Scientist: The target is a YlxR domain-containing protein from Chloroflexota: MKGASRPDRSTAVTQTAKKKKGPRQKHVPQRTCVACRHTDAKRTLIRLVRDADARVHIDPTGKRNGRGAYLCNDPACWDQALRRHALERALRVSALHPDDLAALEAYARTLPSVTGVK

The starting minibinder is: HLSYEEEVDRFIAEFEELYERFKNGEAKPGDFAALEARFENFMLETGNDELYNELERAMFAAHDKAMENGATAAELYMAFIKVEIEFARKMLAQ

Backbone model:
């Protein structure tokens, strides 16, 4: 019955009035660093989120509501993304609020320099 | 309680109104962000995952095109809104 998915049978009667069922394979975008574009699961990706006021936050738990973008925990990726405006592109904003940019730059300085360069 | 199609029509109307507000200098980036979130969450909650993937690609293309053309901030958000309306209309046509 409920598991019998008639293929779209077309009517929205079961879909418009009901909350969506448990997920099938819902669309889950690949997490890709906006700077280096790797989807390598070996790297930790830090989520940045644009909220409903178009402000950008670092979201370590991944639980904040809003549009997300991802960066490696590598300061080089953060420097590249900020210089190339990759966050603006990914978060659909014309610019980062100046306070948010300053906070992102400060956060990037806290990241471990794994390659040891400077 | 609105039907699926009535919800989509409401989003289109809200985006059309917001488009005019950006055109007239009366809107802020947060106005777009808030409406975008409500609509795209609705899109995903109603099982439109493939359209959502297409929308995401179209939004990247719109951003790149606007930047190449030297768009103002308002023109960028207006371009995004046109893409959202296009996809809302696709939801009605399927």
């Amino acid at each position: 019955m409920k598991g019998a998915s008639r293929p779209d049978r077309s009517t929205a009667v079961t879909q418009t009035a009901k909350k969506k069922k448990g997920p099938r394979q819902k669309h889950v975008p690949q997490r890709t660093c906006v700077a280096c574009r790797h989807t390598d699961a070996k790297r930790t990706l830090i989520r940045l989120v644009r909220d409903a006021d178009a402000r950008v936050h670092i979201d370590p738990t991944g639980k904040r509501n809003g549009r997300g973008a991802y960066l490696c925990n590598d300061p080089a990726c953060w420097d590249q993304a900020l210089r190339r405006h990759a966050l603006e592109r990914a978060l659909r904003v014309s610019a980062l609020h100046p306070d948010d940019l300053a906070a992102l730059e400060a956060y990037a300085r806290t990241l471990p320099s794994v390659t040891g360069v400077k | 309680h609105l039907s699926y199609e009535e919800e989509v029509d409401r989003f289109i109307a809200e985006f059309e109104e917001l488009y005019e507000r950006f055109k007239n200098g009366e809107a802020k980036p947060g106005d777009f962000a808030a409406l975008e979130a409500r609509f795209e969450n609705f899109m995903l909650e109603t099982g439109n995952d493939e359209l959502y993937n297409e929308l995401e690609r179209a939004m990247f293309a719109a951003h790149d095109k606007a930047m190449e053309n030297g768009a103002t901030a308002a023109e960028l958000y207006m371009a995004f809104i046109k893409v959202e309306i296009e996809f809302a209309r696709k939801m009605l046509a399927q």

Colleague: All structures and outcomes here are model predictions, untested by experiment.

Scientist: Binder E56, on helix 3, forms a salt bridge with target R67. True or false: E56W changes binding very little.

Colleague: False; predicted binding deteriorates sharply, and the mutant has no reliable placement on the target. A bulky, neutral ring probably suits this arginine-rich spot poorly.

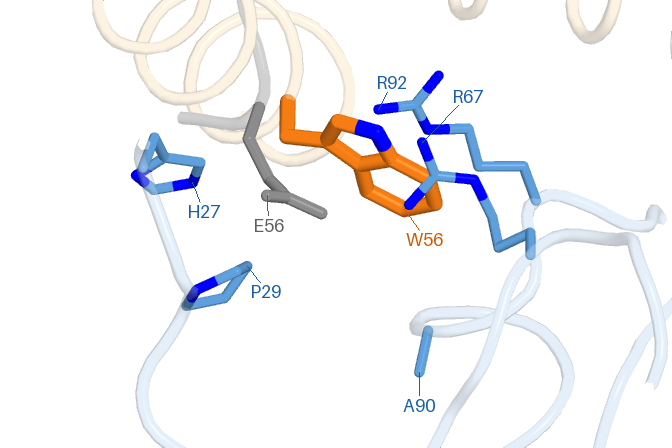
E56W overlaid on the parent's pose near target R67 and R92, with the old side chain gray, the new one orange and target residues blue. These views use one predicted model apiece and draw its polar contacts as dashes; some don't hold up in repeat predictions, and the text doesn't count them.

Scientist: Suppose E56D+F60E goes in instead, also replacing a ring that rests against target R89. What happens?

Colleague: Predicted binding increases, and this becomes the parent sequence. In a shifted pose, D56 bridges both target R67 and R92, while E60 keeps the R89 packing and adds a salt bridge. Better charge pairing may explain it, though neither edit is isolated.

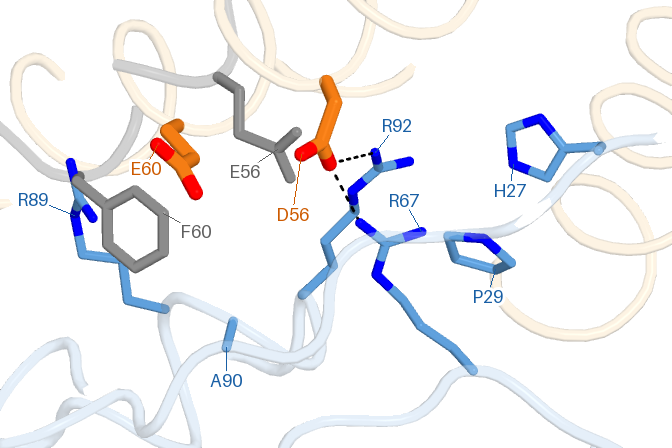
E56D+F60E with target R67, R89 and R92.

Scientist: Binder M59 lies against target R92, and E60 pairs with target R89. Which way does M59I+E60G shift affinity?

Colleague: Downward; predicted affinity drops steeply. I59 still meets R92, but G60 only grazes R89. Glycine removes the side chain and may loosen the helix, although isoleucine could share the blame.

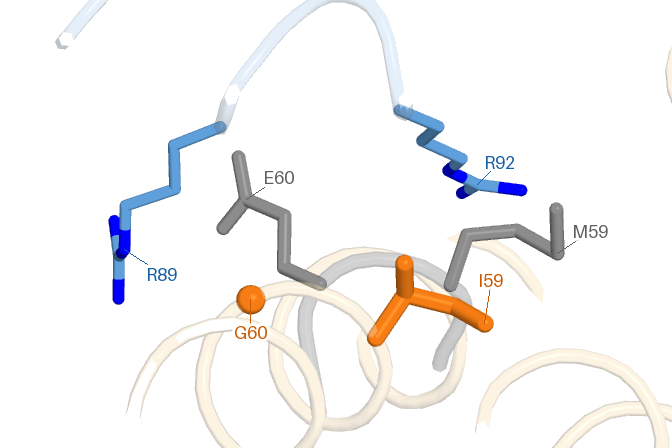
M59I+E60G with target R89 and R92.

Scientist: Binder D64 also forms a salt bridge with target R89. Does D64S undermine what the parent sequence does well?

Colleague: Yes, it weakens predicted binding. Serine hardly reaches R89, and binder E60 loses its hold on that arginine too. New contacts from binder H63 to target E88 and V93 apparently cannot replace both salt bridges.

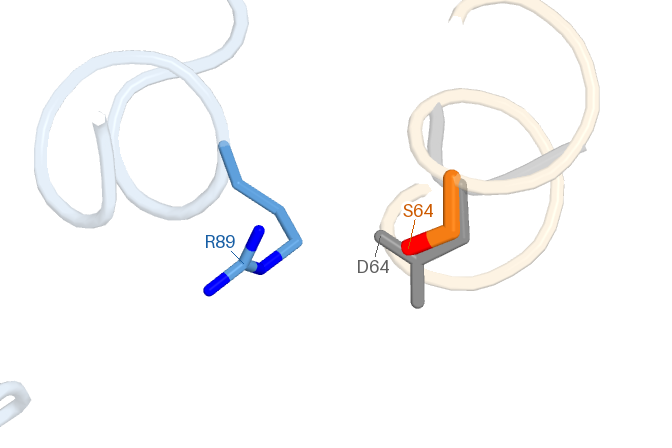
D64S beside target R89, with the old binder overlaid on the new pose.

Scientist: Consider A37T, on helix 2, where the alanine has no steady target contact. Does it raise, lower or preserve binding?

Colleague: It raises predicted binding and joins the parent sequence. T37 only brushes target R50 in the shifted pose, so the contacts don't really explain the gain.

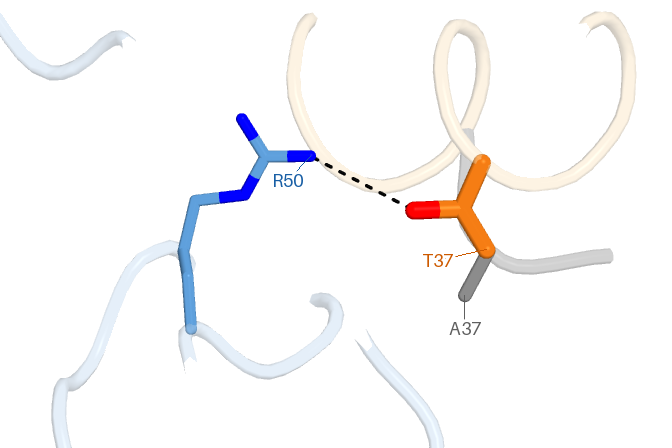
A37T beside target R50.

Scientist: Binder D49 hydrogen-bonds to the backbone of target H27, and E84, on helix 4, bridges to target R92. True or false: D49E+E84K changes binding very little.

Colleague: True, as modelled, so the parent sequence stays. E49 merely skims target K21 and R24, and K84 puts a positive charge near R92. Both original contacts therefore seem dispensable.

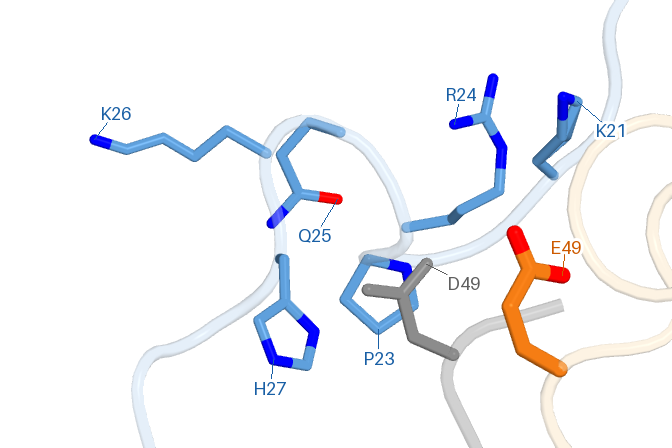
D49E with target K21, R24 and H27.

Scientist: On helix 2, E36 bridges target R50 and R92 and leans on the latter. On helix 3, H63 sits against target R89. What happens with E36D+H63F?

Colleague: Computed binding increases, and both edits are carried forward. D36 keeps both bridges and now packs against R50, while F63 covers target E88 and R89. The binder's A33 backbone gains a hydrogen bond to R50, and its Y52 bonds to target R67 and R92, though its E40 and E84 lose their R92 bridges. The shorter acid may seat helix 2 better, and the phenyl ring may add useful packing.

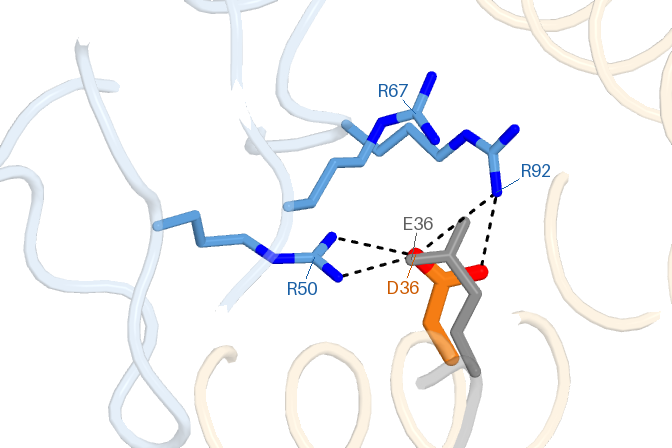
E36D with target R50, R67 and R92.

Scientist: Binder E60 both packs against target R89 and pairs with its charge. Predict the direction in which E60Y shifts affinity.

Colleague: Neither direction; expected affinity is about the same, and E60 stays. Tyrosine gives up the salt bridge but lies against target R89 and A90. Packing can apparently stand in for charge here, something glycine cannot offer.

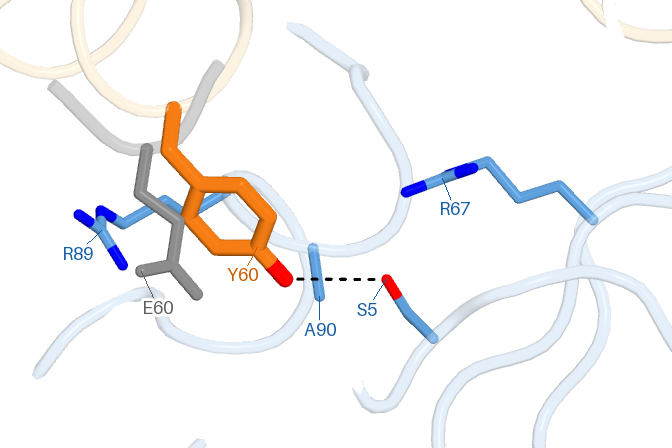
E60Y with target R89 and A90.

Scientist: Binder D36 bridges target R50 and R92, and M59 rests on that same R92. Does D36E+M59I undermine the parent sequence?

Colleague: Yes, predicted binding falls. I59 keeps the R92 contact, E36 adds a bridge to target R67, and binder E84 regains its R92 bridge, but the binder's A33 backbone loses its bond to R50. Fit may matter more than extra salt bridges, although either edit could be responsible.

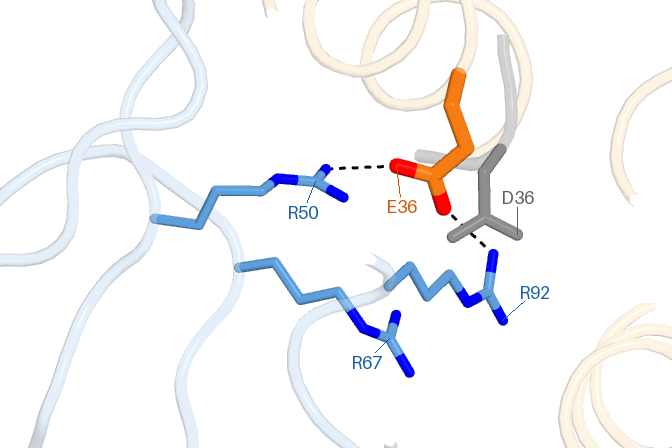
D36E with target R50, R67 and R92.

Scientist: Consider D36E+E60F, changing that same aspartate along with the acid paired to target R89. Is binding raised, lowered or preserved?

Colleague: Lowered, in the prediction. F60 packs against target R89 and A90 much as the tolerated tyrosine does, which casts suspicion on E36. That longer acid again reaches target R50, R67 and R92, but binder A33 and T37 lose the hydrogen bonds they make to R50 in the parent sequence.

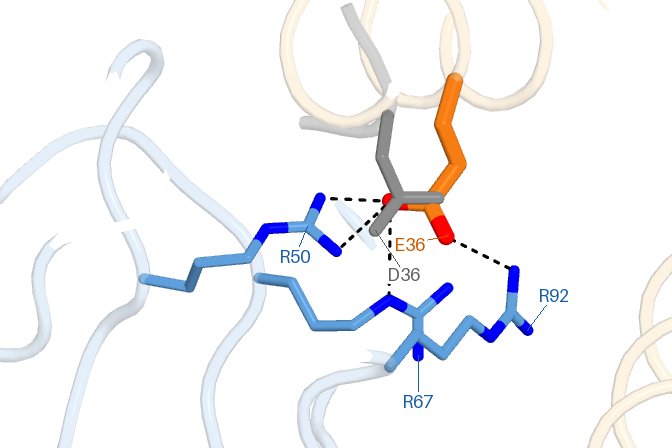
D36E near target R50, R67 and R92.

Scientist: On helix 4, A73 grazes target S94 and F80 presses against target R92. True or false: A73L+F80Y makes little difference.

Colleague: True; modelled binding holds level, and neither edit is kept. L73 still scarcely meets S94, and Y80 preserves the R92 contact. Either aromatic ring probably offers the arginine a suitable surface.

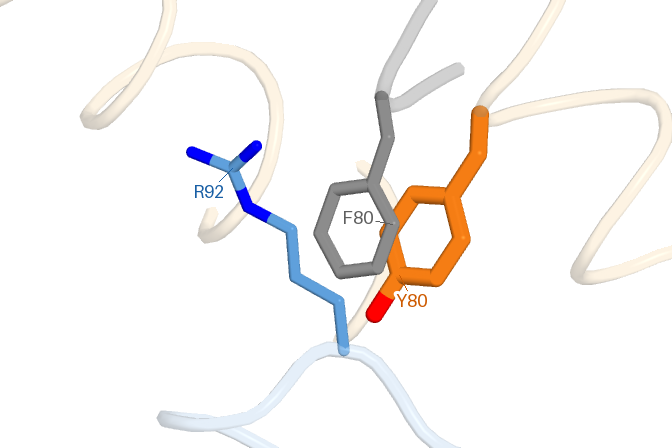
F80Y beside target R92.

Scientist: Binder L44, on helix 2, touches target H27. What happens with L44W+F80D, which also swaps the ring at target R92 for an acid?

Colleague: Predicted binding decreases greatly. W44 still meets H27, but D80 makes no lasting target contact. Aspartate may be too short and polar to replace the ring despite its complementary charge, though the bulky tryptophan could contribute.

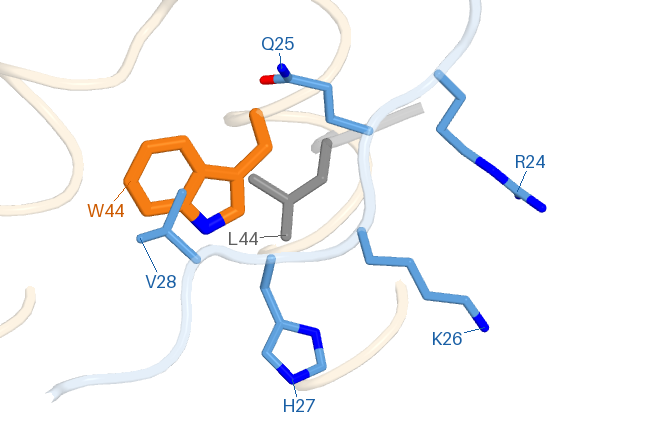
L44W with target K26, H27 and V28.

Scientist: Binder Y52, on helix 3, hydrogen-bonds to target R67 and R92, while A73 just reaches target S94. Which way does Y52Q+A73L move affinity?

Colleague: Neither way, by prediction, so the parent sequence stands. Q52 has no stable target partner, L73 now packs against S94, and binder E84 regains its R92 bridge. Those gains may compensate, or the tyrosine's bonds may be worth little.

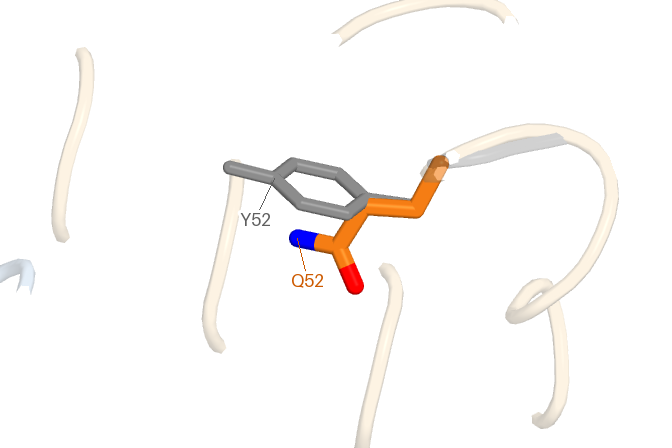
Y52Q, with the old binder overlaid on the new pose.

Scientist: Does Y52N alone, replacing that partner of target R67 and R92, undermine the parent sequence?

Colleague: No, predicted binding keeps pace, though the edit isn't adopted. N52 also lacks a steady target contact, suggesting that the tyrosine's hydrogen bonds add little, perhaps because binder acids already engage both arginines.

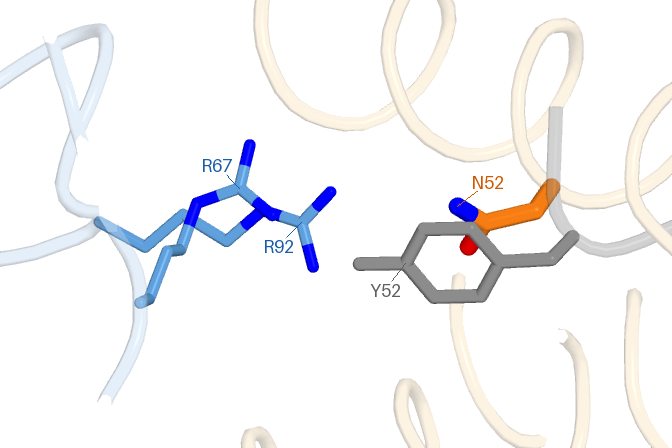
Y52N with target R67 and R92.

Scientist: Consider M59R, at the methionine lying against target R92. Does it raise, lower or preserve binding?

Colleague: It lowers computed binding. R59 retains the packing but brings positive charge close to target R67 and R92. Repulsion probably outweighs the bridge that binder E40 regains with R92.

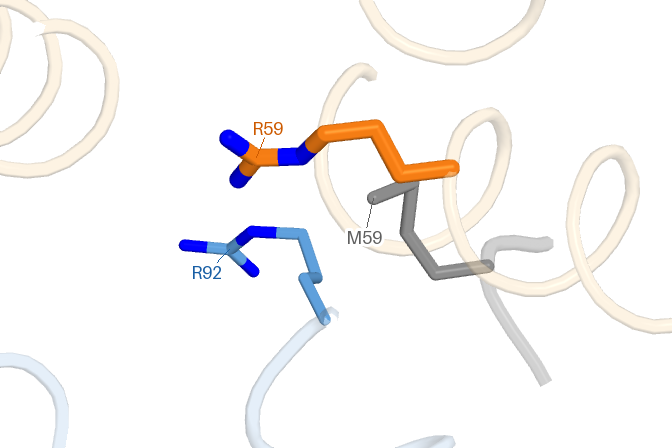
M59R beside target R92.

Scientist: Binder A34 sits against target A52, and D36 bridges target R50 and R92. True or false: A34E+D36Y changes binding very little.

Colleague: False; predicted binding deteriorates severely, and no dependable bound arrangement emerges. Tyrosine removes the charge between the arginines, and glutamate may crowd A52, but their effects cannot be separated.

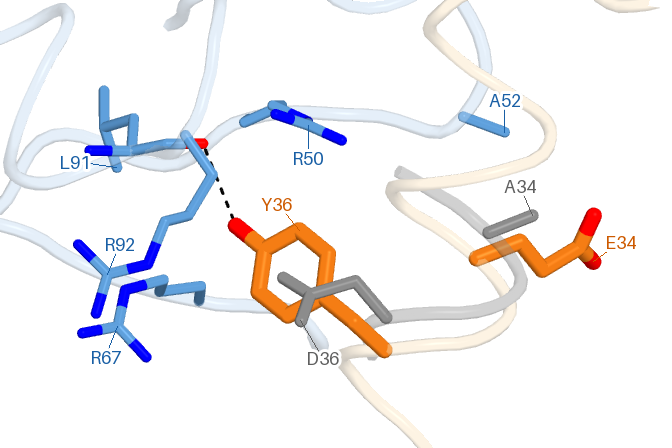
A34E+D36Y with target R50, A52 and R92.

Scientist: Which design comes out best overall?

Colleague: The one carrying E36D+A37T+E56D+F60E+H63F, predicted to bind far better than the start: HLSYEEEVDRFIAEFEELYERFKNGEAKPGDFAALDTRFENFMLETGNDELYNELDRAMEAAFDKAMENGATAAELYMAFIKVEIEFARKMLAQ

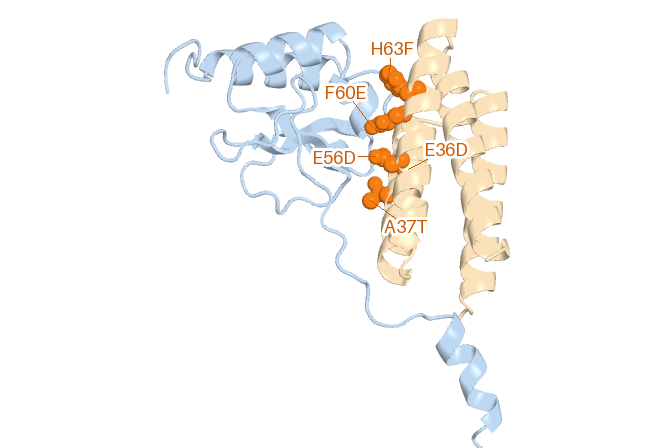
The final complex, with the target pale blue, the binder pale orange and side chains that differ from the start as orange spheres.

Scientist: So what does this target want from a binder?

Colleague: The predictions favor acids and packing surfaces fitted around target R50, R67, R89 and R92. On the binder, that means short aspartates at 36 and 56, each bridging a pair of arginines, and D64 facing target R89. Position 60 accepts glutamate or tyrosine. Threonine beats alanine at 37, while F63 belongs to the best design without its own contribution being isolated. Binder M59 and an aromatic ring at 80 pack against target R92. Binder L76 and Y77 contact the target loop at S94, but their importance is untested.

Binder positions 49, 52, 73 and 84 appear tolerant. The predictions disfavor tryptophan at 56, arginine at 59 and serine at 64. From combined edits, and so less certainly, they also argue against larger residues at 36, isoleucine at 59, glycine at 60 and losing the ring at 80.